# Designing a minibinder for a bacterial thioredoxin-like fold protein

Target, a bacterial thioredoxin-like fold domain-containing protein: MKKVLFFTLMLGLATINFANAQDREMPELPVLKITKFSDYQCPACKYYGQMLDQAKEDFGERIEVIYKNYPLRMHQHANLAARAAEAAREQGKFIEMHEMIFTGQEQWSRGKAEAIFIGYAQDLDLDMDKFKQDLNSARLNRRVLADKREGTALGVNSTPTFFIDGKKVERLPQNYAGFKAMIESRMKY

Starting binder: MSLTPEERERRAQASARAFLRGNGITDVDSPEARRFIASLAGVFDMSPDEARAILQRLLDEHRA

Predicted structure:
Amino acid sequence: MKKVLFFTLMLGLATINFANAQDREMPELPVLKITKFSDYQCPACKYYGQMLDQAKEDFGERIEVIYKNYPLRMHQHANLAARAAEAAREQGKFIEMHEMIFTGQEQWSRGKAEAIFIGYAQDLDLDMDKFKQDLNSARLNRRVLADKREGTALGVNSTPTFFIDGKKVERLPQNYAGFKAMIESRMKY
Amino acid sequence: MSLTPEERERRAQASARAFLRGNGITDVDSPEARRFIASLAGVFDMSPDEARAILQRLLDEHRA
Repeated sequence: MKKVLFFTLMLGLATINFANAQDREMPELPVLKITKFSDYQCPACKYYGQMLDQAKEDFGERIEVIYKNYPLRMHQHANLAARAAEAAREQGKFIEMHEMIFTGQEQWSRGKAEAIFIGYAQDLDLDMDKFKQDLNSARLNRRVLADKREGTALGVNSTPTFFIDGKKVERLPQNYAGFKAMIESRMKY
Repeated sequence: MSLTPEERERRAQASARAFLRGNGITDVDSPEARRFIASLAGVFDMSPDEARAILQRLLDEHRA
């Protein structure tokens, strides 16, 4: 008597669950940190600020720009300008105020700086009661002076001074081609 | 982070309006206006001709 054993072959269908495809971005490159210690009343700070703005366009997310305040005592309105930019930062409009302050540098350097900065805040639709309060606050003045103390401790003694990944730039390039090449030489691929 | 050309122009216009509000110029070729045009062109990365055109248009709007 031969008993035929039926082997029931259970084929387990392995369902391959493809997780929802995550949006794949290009592999992230290291972000190069560029810190500018700057005085809003300094003509060279305006000049090199324009190069830095072009670098932000050319390098995009590959660079992170950090603006630090270094108002020089010889510049009558530099501390007030720094406080105006910080007051706009409190309302999410730092870059817009920063641009207006440098664009109008010659105009406000010669006279009615506070009234001009208040006008800029109005043009940016800021909360004007908050802006005026912040502009004159001890808190924002301490922030500006803390940046200056940090710069001094790092060897800043003139404006503008740049740091790239924490290393002081000892010689600023004379034009944008040189400035771009300096940044490219510090990129890590 | 890059500004579109349209956003760059809007920001440049804000600075130019602030300049005209603070200055009683009637001629974009005045020394004061020429220096401002150079500043506007530099900060917003545009040609001097583009910056001058922005200031001229805003000045014309004030006259109308």

All structures and outcomes here come from computer prediction, with no assay behind them.

## Side chains along the two helices

Round 1 is G22V, in the binder's first helix. After this swap, predicted affinity is higher than for the starting design. Gly22 only grazes the target's Gln107, whereas valine packs against the target's Ile116, and binder Phe19 now rests on Gln107. Giving an isoleucine a greasy partner is the likely benefit. This design becomes the incumbent, the one to beat.

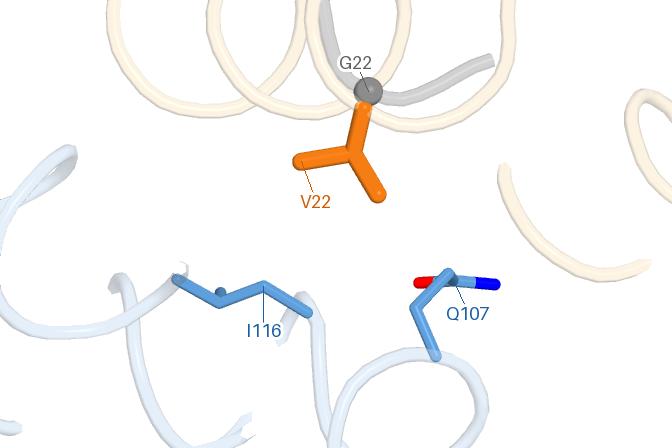
G22V near Gln107 and Ile116, with the old side chain gray, the new one orange and target residues blue. Dashes in these pictures mark polar contacts in a single prediction; the discussion ignores those that don't recur across predictions.

Round 2 tries R35A in the second helix, and modelled binding suffers badly. Arg35 packs on the target's Glu106 and forms a salt bridge with it, though it also sits near the target's like-charged Arg110. With alanine, no reliable complex is predicted, so the attraction probably outweighs the repulsion.

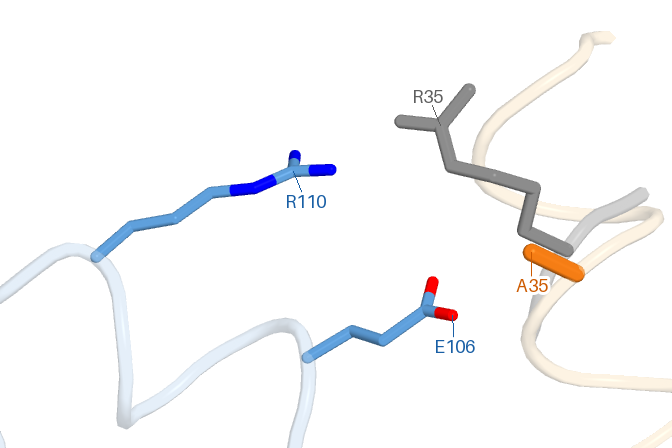
R35A with target Glu106 and Arg110.

Round 3 returns to the first helix with S15V, which is predicted to strongly disfavor binding. Ser15 lies against the target's Thr103, and the valine variant finds no convincing placement. The spot may be too tight for a branched side chain.

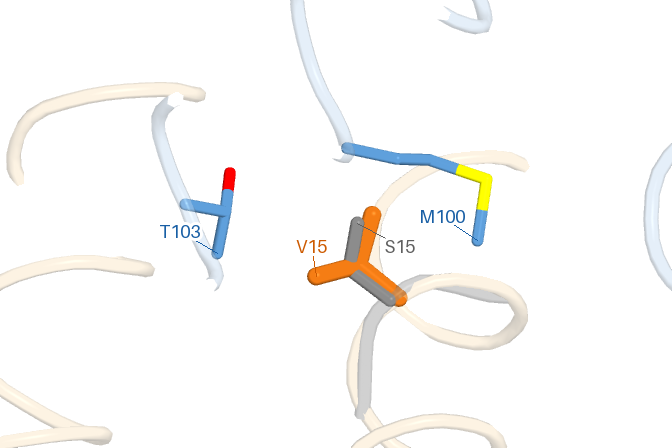
S15V overlaid on the earlier pose, with target Met100 and Thr103.

Round 4 is A18L, a big step backward from the incumbent in computed binding. Ala18 sits against the target's Tyr120. Leucine often suits an aromatic neighbor, but here the docking becomes uncertain, perhaps because a methyl group already fills the space.

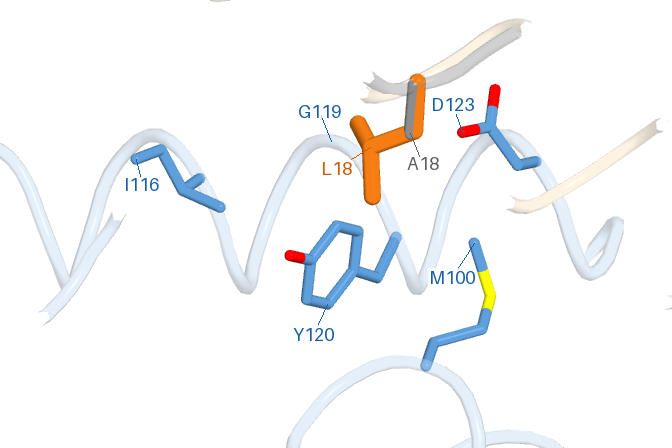
A18L overlaid on the earlier pose, with target Met100, Ile116, Gly119, Tyr120 and Asp123.

In round 5, after R11M, expected affinity is much lower. Arg11, on the first helix, leans on the target's Glu96 and forms salt bridges with Glu96 and Glu99. Methionine is long and flexible too, but uncharged, and yields no trustworthy pose. This acidic patch seems to need a positive partner.

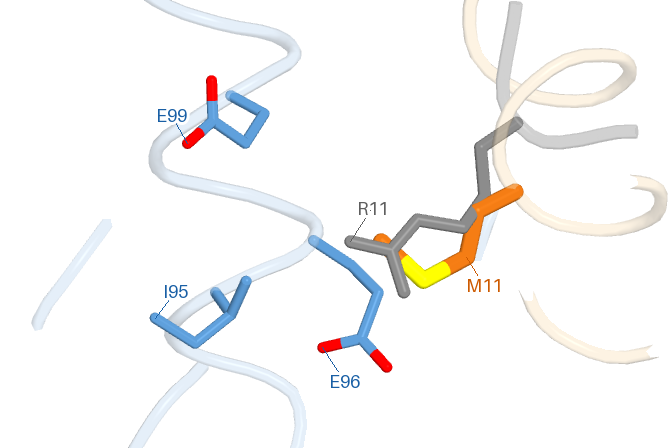
R11M with target Ile95, Glu96 and Glu99.

Round 6 tests S15L, and predicted binding suffers heavily. Serine's contact with the target's Thr103 gives way to no dependable interface. Leucine branches farther from the backbone than valine does, so their shared problem is plausibly bulk, or the loss of the hydroxyl.

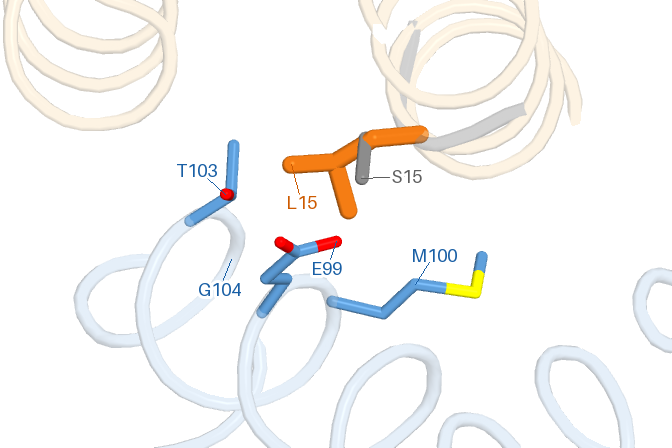
S15L overlaid on the earlier pose, with target Glu99, Met100, Thr103 and Gly104.

## The connecting loop and the first helix

Round 7 brings G24P, which strongly favors binding in the prediction. Neither glycine nor proline at this loop position keeps a steady contact with the target, so contacts don't explain the result. Proline may stiffen the link between the binder's helices and help hold them in place. The incumbent now carries G22V and G24P.

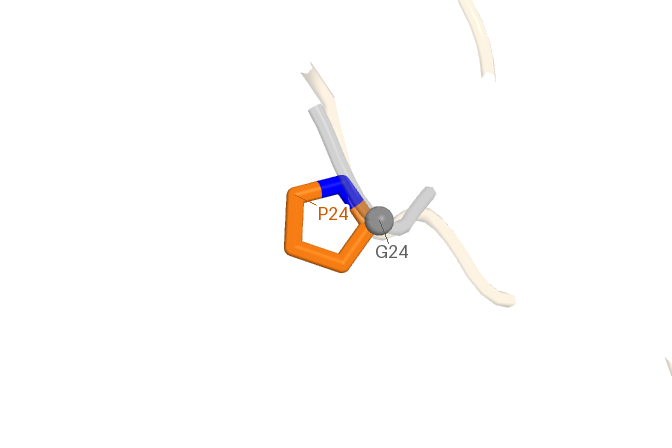
G24P, with no target residue close enough to draw.

Round 8, R21Q, puts modelled binding far behind the incumbent. Arg21 packs on the target's Gly119, hydrogen bonds to its backbone and forms a salt bridge with the target's Asp123. With glutamine, the binder has no clear placement. An amide can still donate hydrogen bonds, so arginine's charge and reach are probably what is missing.

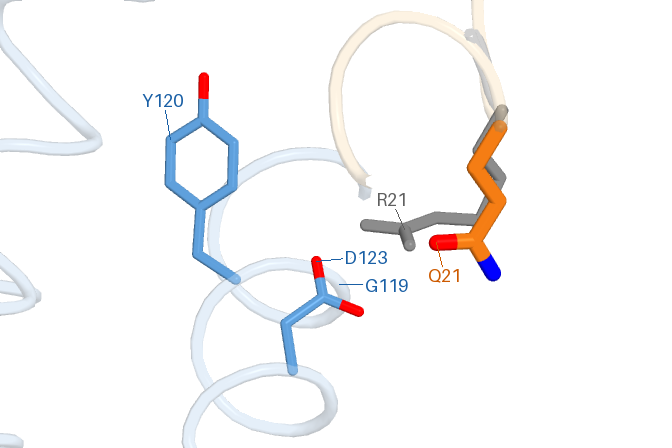
R21Q overlaid on the earlier pose, with target Gly119, Tyr120 and Asp123.

Round 9 repeats S15L, now with Pro24 present, and predicted affinity is again much lower. Where serine nestles against the target's Thr103, leucine still gives no credible complex. The altered loop apparently does nothing to make room for it.

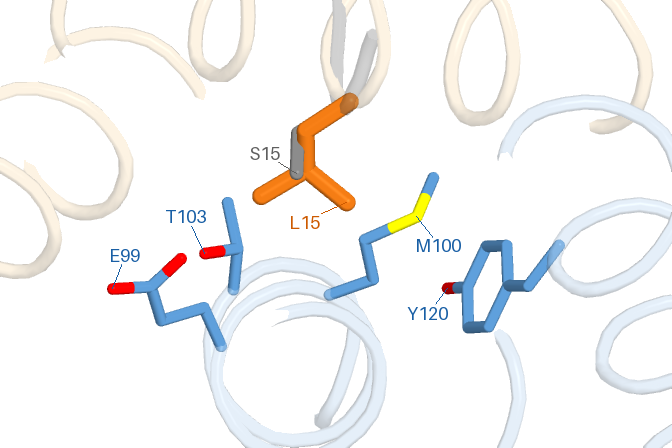
S15L overlaid on the earlier pose, with target Glu99, Met100, Thr103 and Tyr120.

Round 10 is F19Y, and computed binding suffers severely. Phe19 packs against the target's Gln107, while the tyrosine variant cannot be docked with confidence. The only addition is a hydroxyl, which might clash or end up buried without a partner, but the contacts don't settle it.

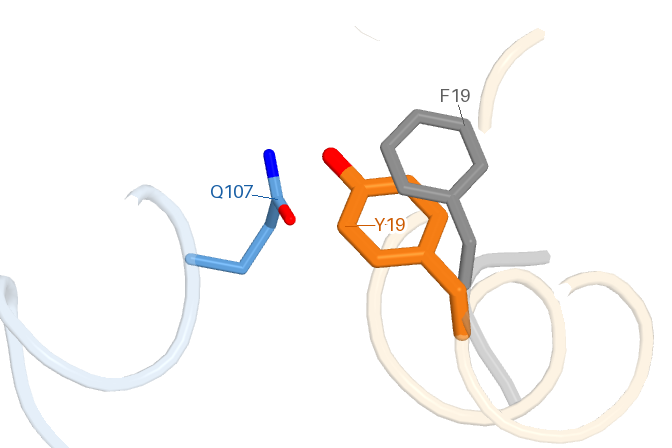
F19Y overlaid on the earlier pose, with target Gln107.

## The second helix and the loop beyond it

Round 11 tries F36L, which is predicted to disfavor binding. Phe36 packs on the target's Thr103, and leucine hardly reaches it. The binder also loses the salt bridge from Glu32 to target Arg110, along with the packing of Arg35 on target Glu106 and Leu40 on Thr103.

There is some compensation: the backbone of binder Phe19 hydrogen bonds to target Gln107, Val22 packs on that same glutamine, and Ser39 packs on Thr103. Still, the large ring seems to seat the second helix better.

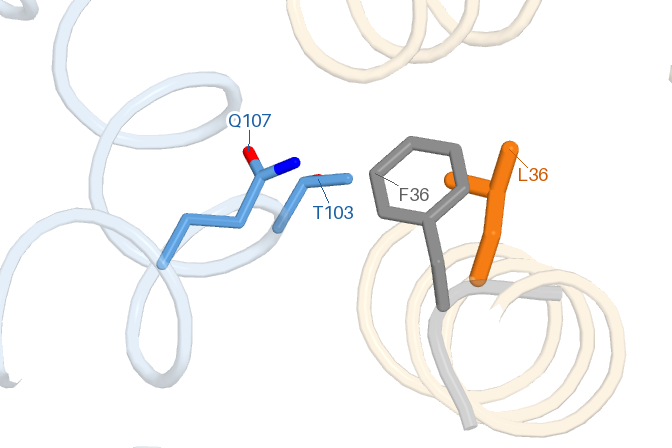
F36L with target Thr103 and Gln107.

Round 12 is L40Y, a long step back from the incumbent in expected binding. Leu40 is another binder residue resting on the target's Thr103, and tyrosine leaves the complex unresolved. A long, rigid ring with a polar tip may simply not fit.

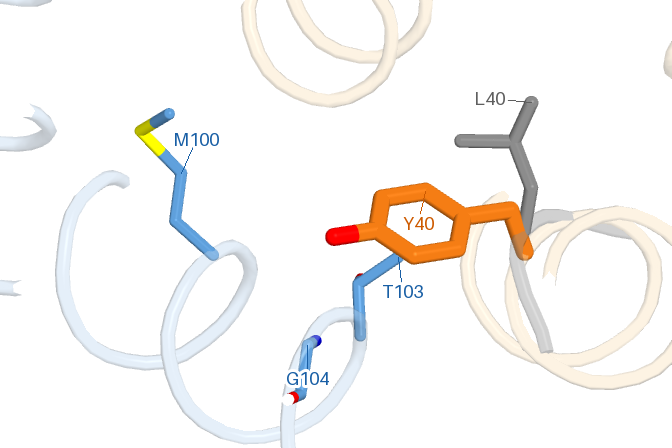
L40Y overlaid on the earlier pose, with target Met100, Thr103 and Gly104.

In round 13, after L40I, modelled affinity is much lower. Leucine's packing on the target's Thr103 is replaced by no reliable pose, even though isoleucine is equally large and similarly greasy. That points to shape, since isoleucine branches right beside the backbone and is less comfortable in a helix.

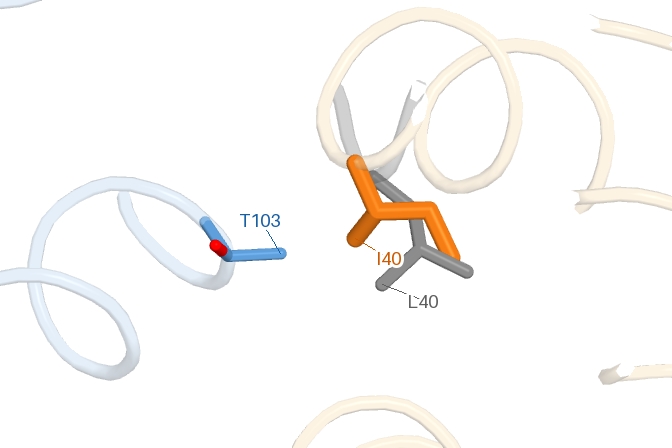
L40I overlaid on the earlier pose, with target Thr103.

Round 14 tests F44L, late in the second helix, and predicted binding suffers. Both side chains pack on the target's Glu99. Binder Val43 gains contact with target Phe102, but binder Ser15 loses its packing on target Thr103. The smaller residue may let the helices shift slightly, at a net cost.

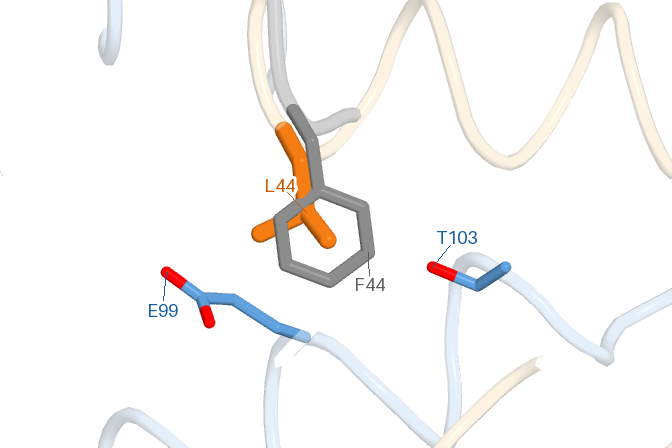
F44L with target Glu99 and Thr103.

Round 15 is D45H, in the loop just past that helix, and it favors binding in the model. Asp45 only brushes the target's Gln54. Histidine packs against both Asp53 and Gln54 of the target and hydrogen bonds to the backbone of its Gln50. Removing a negative charge near Asp53 may also help. His45 joins Val22 and Pro24 in the incumbent.

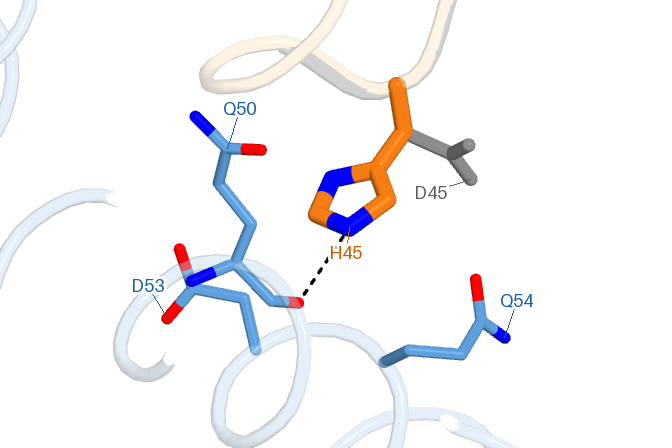
D45H with target Gln50, Asp53 and Gln54.

Round 16, L40T, falls far short of the incumbent in predicted binding. Threonine is smaller and more polar than the leucine that packs on the target's Thr103, and no convincing complex emerges. With larger, equal-sized and smaller replacements all faring poorly, leucine's particular shape seems to matter.

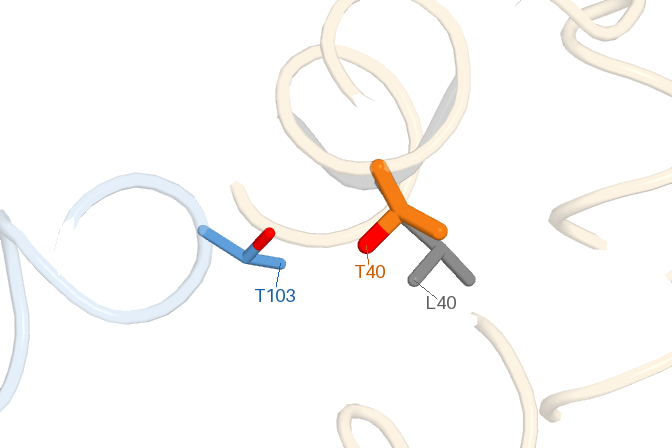
L40T overlaid on the earlier pose, with target Thr103.

## The whole interface

The best design overall carries G22V, G24P and D45H. Its modelled interface is confident, and it is predicted to bind far better than the starting design.

Final binder: MSLTPEERERRAQASARAFLRVNPITDVDSPEARRFIASLAGVFHMSPDEARAILQRLLDEHRA

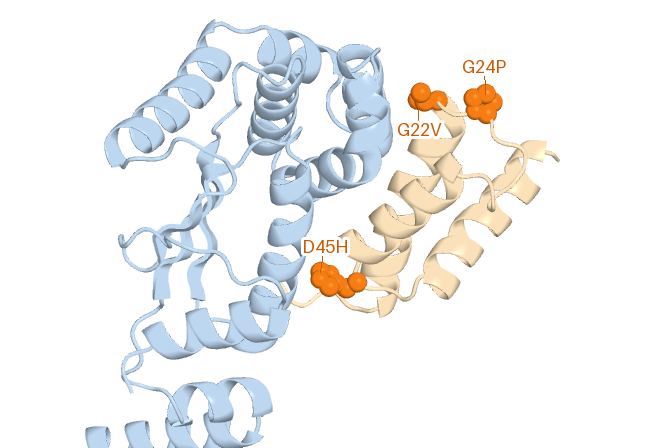
The final complex, with the target pale blue, the binder pale orange and side chains that differ from the start as orange spheres.

The predictions favor a close fit around the target's Thr103, which binder Ser15, Phe36, Leu40, Val43 and Phe44 all pack against. That means a small serine at 15, leucine specifically at 40, and phenylalanine over leucine at 36 and 44. Nearby, they favor little Ala18 against target Tyr120 and Phe19 against target Gln107.

For the target's acidic residues, they favor arginines: Arg11 for Glu96 and Glu99, Arg21 for Asp123, and Arg35 for Glu106. Binder Arg8 and Glu32 also pair with target Glu57 and Arg110, and Ser39 hydrogen bonds to target Lys46 and the Thr103 backbone, though no swap tests these positions.

The predicted gains come where the starting binder has little or no contact: a hydrophobic valine at 22 for target Ile116, a proline in the loop at 24, and a histidine at 45 for target Gln50, Asp53 and Gln54. The swaps to avoid, by these predictions, are those that neutralize the tested arginines, add bulk at 15 or 18, put a hydroxyl on Phe19, or reshape the hydrophobic residues around Thr103.